Biochemist: The target is a four-helix bundle copper-binding protein with this sequence: METQQETNSSLFCNTSTSIQACIECMIACKTCAAACLQEEHVHMMRECIKHCMTCVETCQLCTSLELRNSELAESAMQLCANACQLCAAECSKHDHEHCQVCAKACLACAQACLAYRS

The starting design is a 63-residue minibinder: DTPVRREVRRAPEGIKRDLRRVMREILAFLSRLEEMLRRLGEYEQAEKIRAAMKFVERKLAEA

Computed backbone of the complex, before any changes:
Amino acid sequence: METQQETNSSLFCNTSTSIQACIECMIACKTCAAACLQEEHVHMMRECIKHCMTCVETCQLCTSLELRNSELAESAMQLCANACQLCAAECSKHDHEHCQVCAKACLACAQACLAYRS
Amino acid sequence: DTPVRREVRRAPEGIKRDLRRVMREILAFLSRLEEMLRRLGEYEQAEKIRAAMKFVERKLAEA
């Protein structure tokens, strides 16, 4: 009746969709980059690693700027959405589980960033 | 050519170890941001960071 759904709704109400998506994307991309660096064919993963690192950087920026109510938050969200779309496109080319997980997280993050309103 | 020989070297245990390490790094980032906002008197925003930290802590416990 009240408590189970209220608990989940309270978590969403306290943390914006864009911040949650950026955090999940940071987790997926940092983990994917680390896994790629341990692969035998690391050179073939070069572009994936670069895009993952860019996504981490832009997601951290978006989180920081939104939480400070910065005038630049919306611009950062647009940049982050672009970085996430490029990362998803690159990671989806690879059959590794960590790449597929990262691609899904990046697509969700791009959508949340594009939906962001100051 | 046989590229498949080395795919087994990417062990799931290594990925789980990386995942836990990454979540701890993100918690450290959020904690520093929370501390800064509290010192600036931005308490509502600091509480949003604390909620985000609880979200990450839950995921870490599941890993």

Where do the two meet?

Structural biologist: The binder's second helix lies along the target's Ile23, Met26, Ile27, Lys30 and Thr31 and reaches Gln60, Thr63 and Leu67. Its third helix also touches Ile27 and Leu67, along with the target's Asn14 and Glu24. All the structures and binding effects discussed here are computed, not measured.

Biochemist: Taking each variant against the baseline, the best design so far, what does p.Leu33Glu do?

Structural biologist: It is predicted to stabilize the complex and becomes the baseline. Leu33, in the binder's second helix, rests against the target's Leu67. Glutamate instead hydrogen-bonds to the target's Ser64 and forms a salt bridge with its Arg68, suggesting that a polar side chain suits this spot.

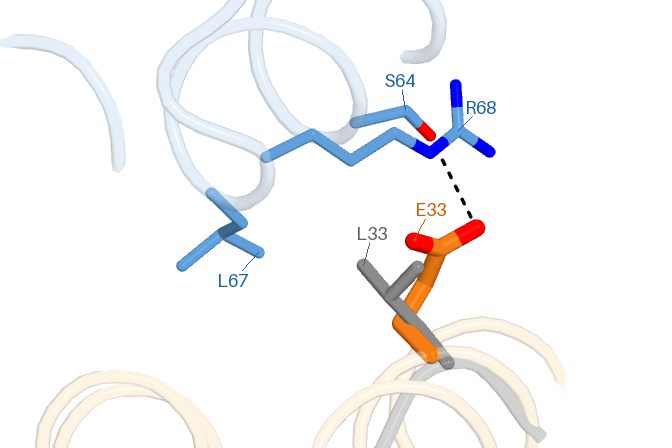
The p.Leu33Glu mutation, with the old side chain in gray, the new one in orange, and target residues Ser64, Leu67 and Arg68 in blue. Only one of the repeated predictions is pictured each time, with dashes for its possible hydrogen bonds; the text follows the consensus of the predictions, so the two can differ.

Biochemist: What about p.Glu33Gln?

Structural biologist: This variant is expected to be a weaker binder, so Glu33 stays. Glutamine hydrogen-bonds to the target's Arg68, but the salt bridge and the bond to Ser64 disappear. In this background, those losses seem to outweigh a new contact between binder Met36 and Arg68.

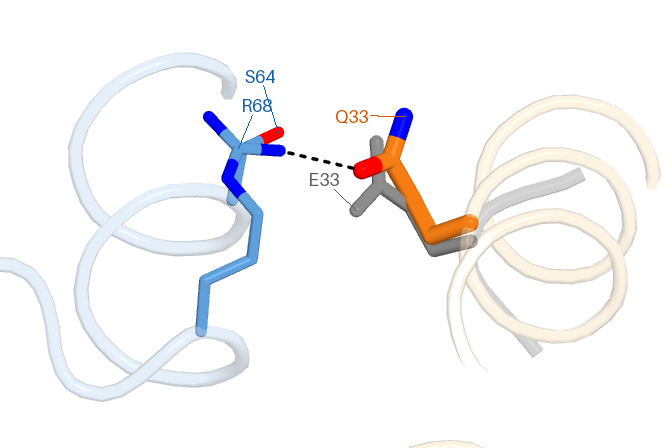
The p.Glu33Gln mutation beside target Ser64 and Arg68.

Biochemist: And p.Ile49Ala, in the third helix?

Structural biologist: The modelled interface improves greatly, and Ala49 joins the baseline. Both side chains touch the target's Leu67, but with alanine, binder Glu33 reaches it too. Binder Gln45 and Val56 gain contacts with target Asn69 and Ile23, respectively, while binder Glu25 loses its packing against target Lys30. Removing bulk probably lets the helices settle more snugly onto the target.

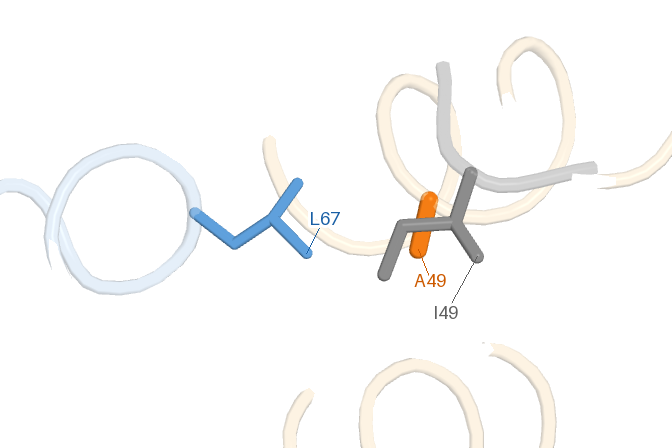
The p.Ile49Ala mutation next to target Leu67.

Biochemist: How does the neighboring p.Lys48Ala fare?

Structural biologist: Predicted binding is about the same, and Lys48 stays. Either residue only grazes the target's Leu67. The backbone of binder Ala52 gains a hydrogen bond to target Thr15, and binder Lys59 leans on target Glu24, without evident benefit.

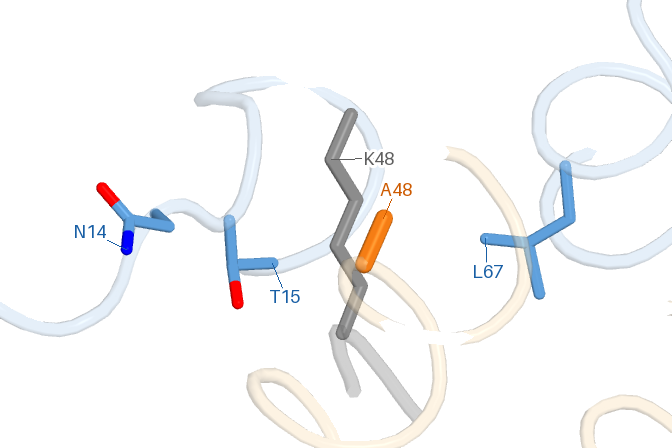
The p.Lys48Ala mutation with target Asn14, Thr15 and Leu67.

Biochemist: What happens with p.Leu37Ala, in the second helix?

Structural biologist: The modelled interface holds steady, so the baseline keeps Leu37. Alanine gives up leucine's contact with target Leu67. Other changes may compensate: binder Gln45 meets target Arg68, and the backbones of binder Ala51 and Ala52 hydrogen-bond to target Thr15.

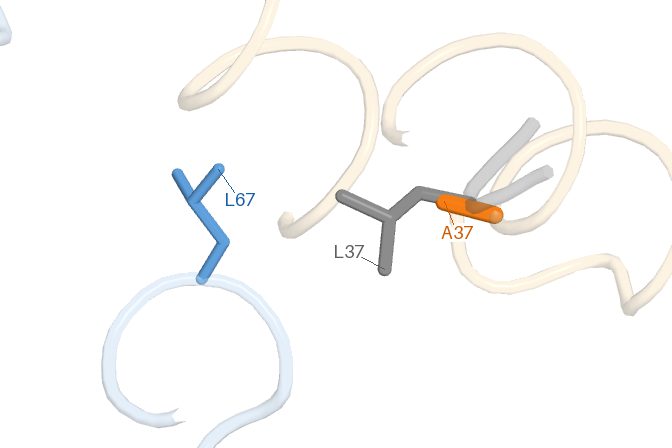
The p.Leu37Ala mutation with target Leu67.

Biochemist: And p.Met23Leu, earlier in that helix?

Structural biologist: No real change in binding is expected, and Met23 remains. Both hydrophobic side chains lie against target Ile27. Elsewhere, contacts are traded: gains include a hydrogen bond from binder Asp18 to target Gln38, while losses include the salt bridge from binder Lys59 to target Glu24.

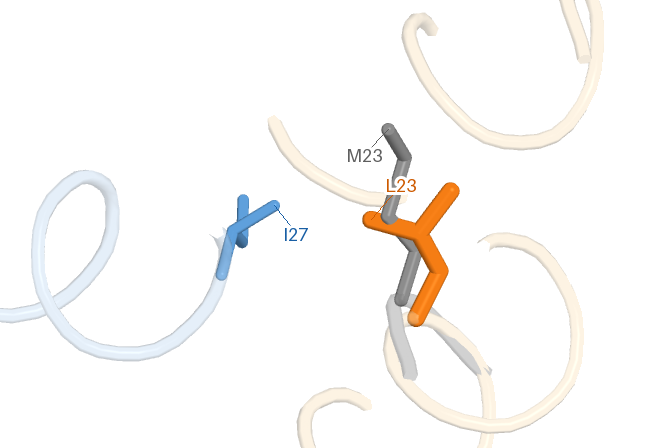
The p.Met23Leu mutation beside target Ile27.

Biochemist: What does p.Pro3Val do in the first helix?

Structural biologist: It leaves predicted stability much as it is and is not carried forward. Neither proline nor valine makes a lasting contact with the target in this background.

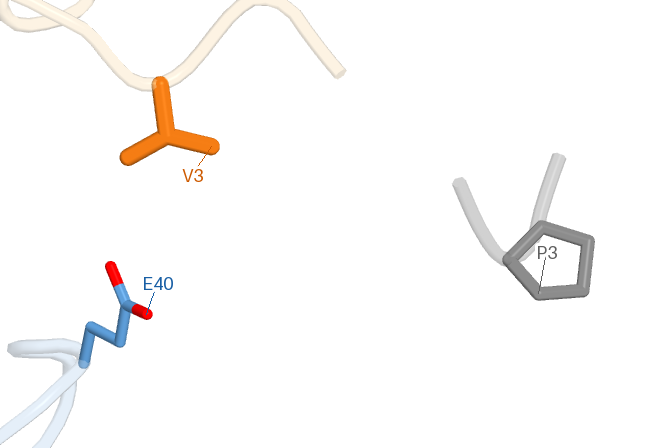
The p.Pro3Val mutation and target Glu40, with the old binder overlaid on the new pose.

Biochemist: How about p.Val22Arg, in the second helix?

Structural biologist: The variant is expected to bind about equally well, so Val22 stays. Valine touches the target's Ile27 and Lys30, whereas arginine touches Lys30 and Thr31. Its long hydrocarbon stem may stand in for valine's nonpolar surface.

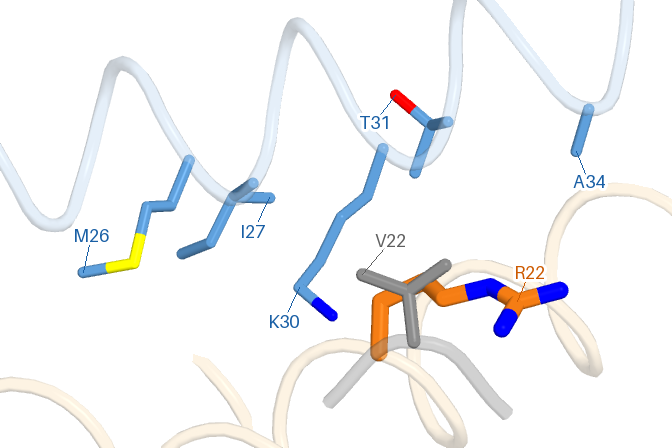
The p.Val22Arg mutation among target Met26, Ile27, Lys30, Thr31 and Ala34.

Biochemist: Back in the third helix, what about p.Ala49Gly?

Structural biologist: The modelled interface is comparable, and Ala49 is retained. Glycine only brushes target Leu67, and binder Glu33 loses its contact there, while binder Lys59 gains packing against target Glu24. Being small may matter more at position 49 than touching Leu67 closely.

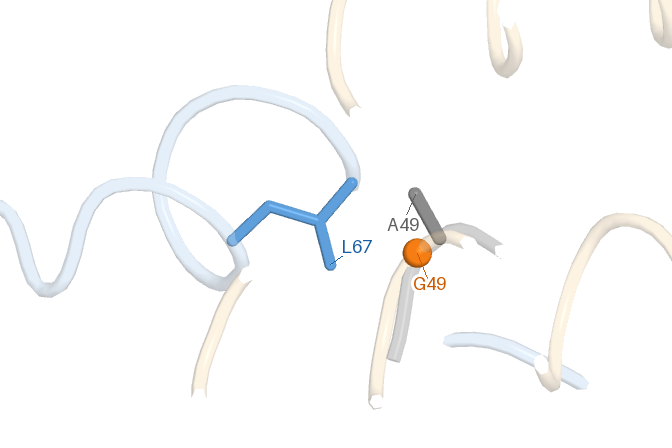
The p.Ala49Gly mutation next to target Leu67.

Biochemist: What comes of p.Ile15Val?

Structural biologist: Predicted binding hardly moves, and the baseline stands. Ile15, early in the binder's second helix, only skims target Thr31, so little is lost when the shorter valine makes no consistent contact.

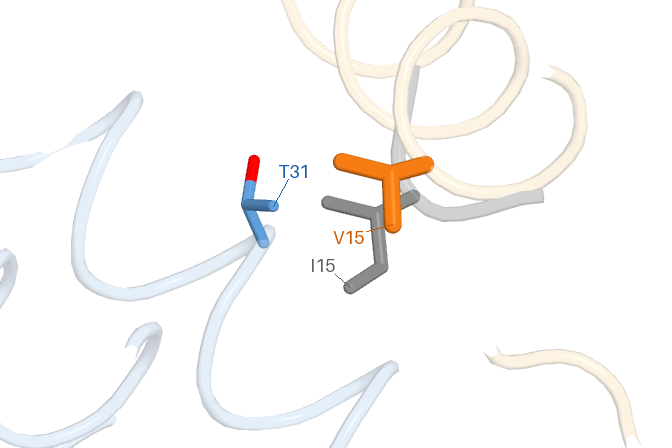
The p.Ile15Val mutation with target Thr31.

Biochemist: And p.Asp18Ser, a turn further along?

Structural biologist: It is predicted to be neutral, so Asp18 remains. Aspartate rests on the target's Ala34, while serine makes only glancing contact with Thr31 and Ala34. That packing appears to contribute little.

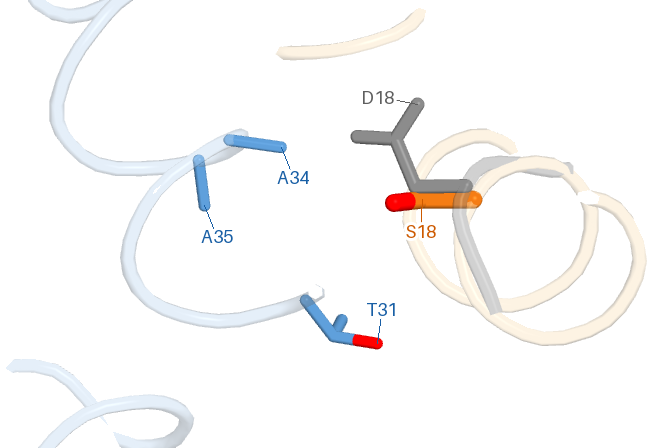
The p.Asp18Ser mutation near target Thr31, Ala34 and Ala35.

Biochemist: What does p.Glu33Gln do now that the baseline has Ala49?

Structural biologist: Here it is expected to bind about as well as the baseline, which keeps Glu33. Glutamine again loses target Ser64 and replaces the salt bridge to Arg68 with a hydrogen bond, but both residues now lie against target Leu67. That shared packing may make the charge less important.

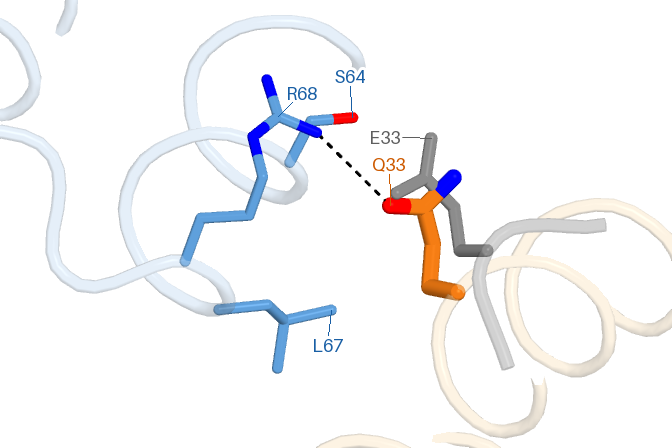
The p.Glu33Gln mutation with target Ser64, Leu67 and Arg68.

Biochemist: How does p.Phe55Trp, in the third helix, compare?

Structural biologist: The modelled interface comes out about level, and Phe55 stays. Tryptophan keeps phenylalanine's contacts with target Ile23 and Glu24 but not Gln20. Binder Val56 also leaves Ile23, and binder Lys59 loses its salt bridge to Glu24. The contacts don't explain why these losses cost so little.

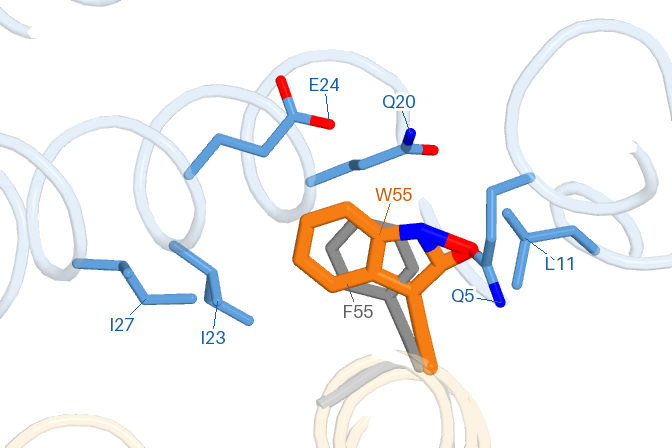
The p.Phe55Trp mutation among target residues including Gln20, Ile23 and Glu24.

Biochemist: What about p.Ala49Leu?

Structural biologist: It is predicted to destabilize the complex, so Ala49 is kept. Leucine still touches target Leu67, but binder Glu33, Gln45 and Phe55 lose their packing against target Leu67, Asn69 and Gln20, respectively, although binder Phe29 gains target Met26. With isoleucine and leucine both trailing alanine, and glycine matching it, bulk is the likely problem.

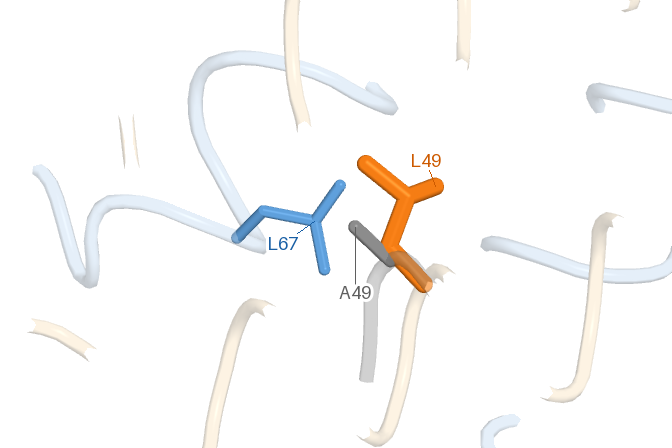
The p.Ala49Leu mutation beside target Leu67.

Biochemist: And p.Glu7Phe, in the first helix?

Structural biologist: This variant is expected to be a stronger binder and becomes the baseline. Glutamate has no stable target contact, whereas phenylalanine lies against the target's Glu97, His98 and Val101. The ring plausibly covers nonpolar surface while removing a negative charge near Glu97. Binder Thr2 also gains packing and a hydrogen bond with target Glu24, and binder Pro3 meets target Lys104.

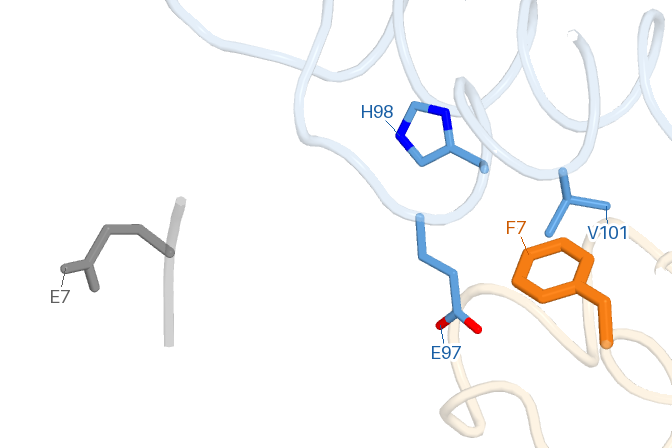
The p.Glu7Phe mutation and target Glu97, His98 and Val101, with the old binder overlaid on the new pose.

Biochemist: What does p.Thr2Ser do, in the loop before that helix?

Structural biologist: The modelled interface deteriorates, and Thr2 stays. Serine retains a hydroxyl yet loses both the hydrogen bond and the packing with target Glu24, and binder Val4 parts from target Ile27. Threonine's methyl group may help hold this end of the binder in position.

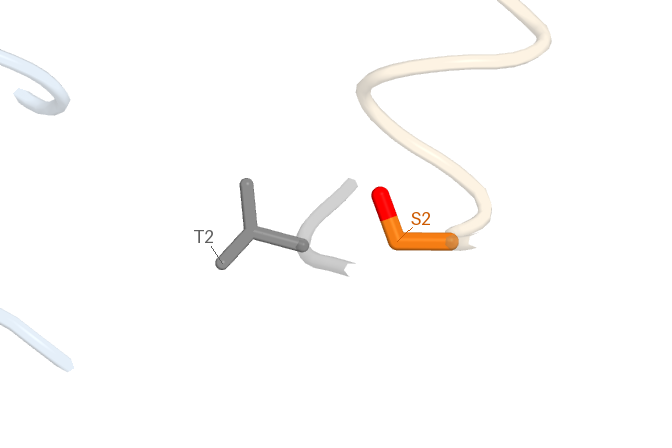
The p.Thr2Ser mutation, with the old binder overlaid on the new pose and no target residue near enough to draw.

Biochemist: How about p.Lys48Tyr, in the third helix?

Structural biologist: Expected binding is essentially unchanged, so Lys48 remains. In this baseline, lysine rests on target Asn14, while tyrosine only brushes the target's Cys13, Asn14, Thr15 and Leu67. Binder Leu37 loses Leu67, and binder Gln45 loses its hydrogen bond to the backbone of target Glu66, with no clear penalty.

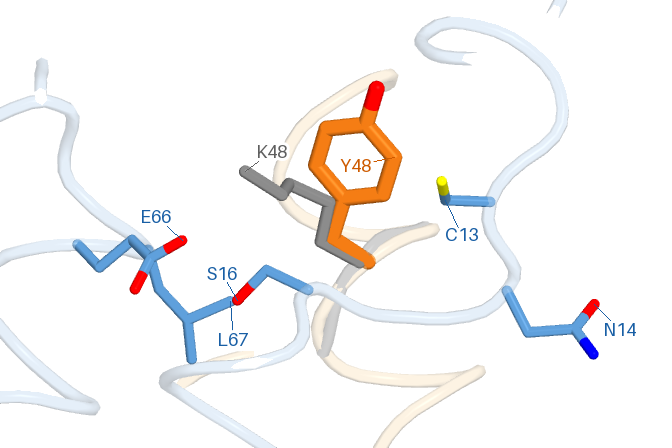
The p.Lys48Tyr mutation with target Cys13, Asn14, Ser16, Glu66 and Leu67.

Biochemist: And p.Arg58Tyr, further along the same helix?

Structural biologist: The complex is predicted to be about as stable as before, and Arg58 is kept. Arginine has no regular partner on the target, while tyrosine reaches the target's Phe12. That aromatic contact apparently adds little.

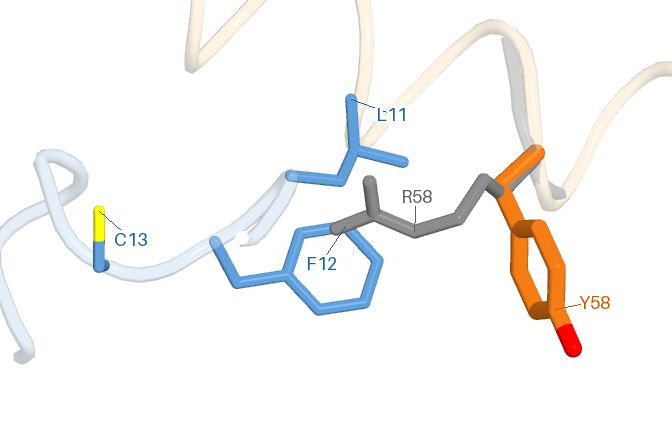
The p.Arg58Tyr mutation near target Leu11, Phe12 and Cys13.

Biochemist: What happens with p.Val4Ile, in the first helix?

Structural biologist: A weaker binder is expected, so Val4 stays. Valine sits against the target's Glu24 and Ile27. Isoleucine touches target Val101 instead, and binder Thr2 loses its hydrogen bond and packing with Glu24. The extra carbon seems to disturb a close fit.

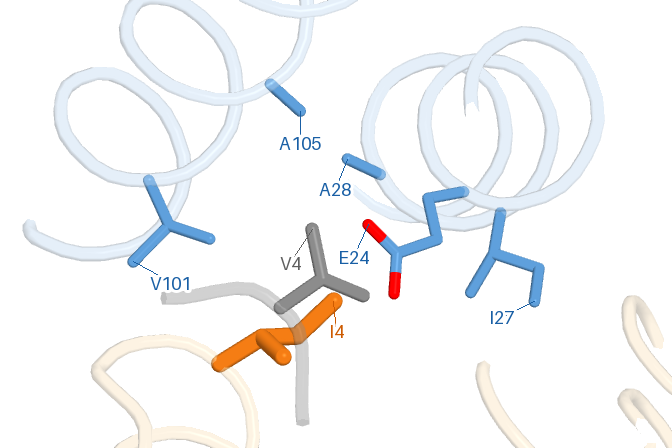
The p.Val4Ile mutation among target Glu24, Ile27, Ala28, Val101 and Ala105.

Biochemist: Which design ranks best overall?

Structural biologist: The one carrying p.Glu7Phe/p.Leu33Glu/p.Ile49Ala, which is expected to be a much stronger binder than the start and has a confidently predicted interface. Its sequence is: DTPVRRFVRRAPEGIKRDLRRVMREILAFLSREEEMLRRLGEYEQAEKARAAMKFVERKLAEA

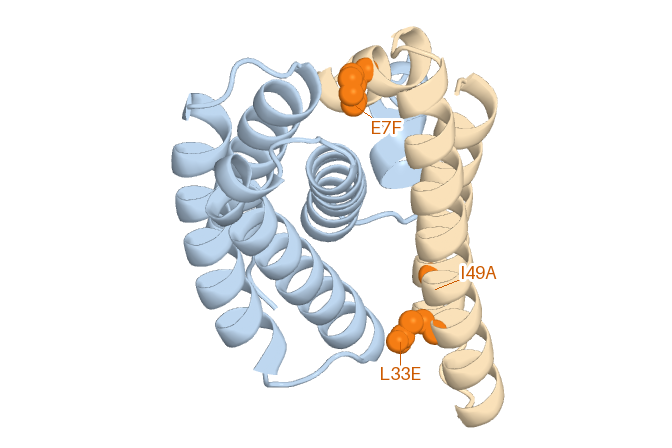
The final complex, with the target in pale blue, the binder in pale orange, and side chains that differ from the start as orange spheres.

Biochemist: So what does this target want from a binder?

Structural biologist: The predictions favor a largely hydrophobic center, with binder Val22, Met23 and Ile26 around target Ile27, and binder Phe55 and Val56 over target Ile23. Salt bridges flank it, from binder Glu25 to target Lys30 and from binder Lys59 to target Glu24. The substitutions at binder positions 22, 23 and 55 are tolerated but bring no gain.

Against target Leu67, the predictions favor a small residue at binder position 49, alanine or glycine. Position 33 suits glutamate, which pairs with target Ser64 and Arg68, while glutamine matches it only in the Ala49 background. Near the binder's N-terminus, they favor Phe7 against target Glu97, His98 and Val101, with the compact, branched Thr2 and Val4 at target Glu24.

The choices to avoid are isoleucine or leucine at 49, leucine at 33 and, with Phe7 present, even the modest changes to serine at 2 or isoleucine at 4.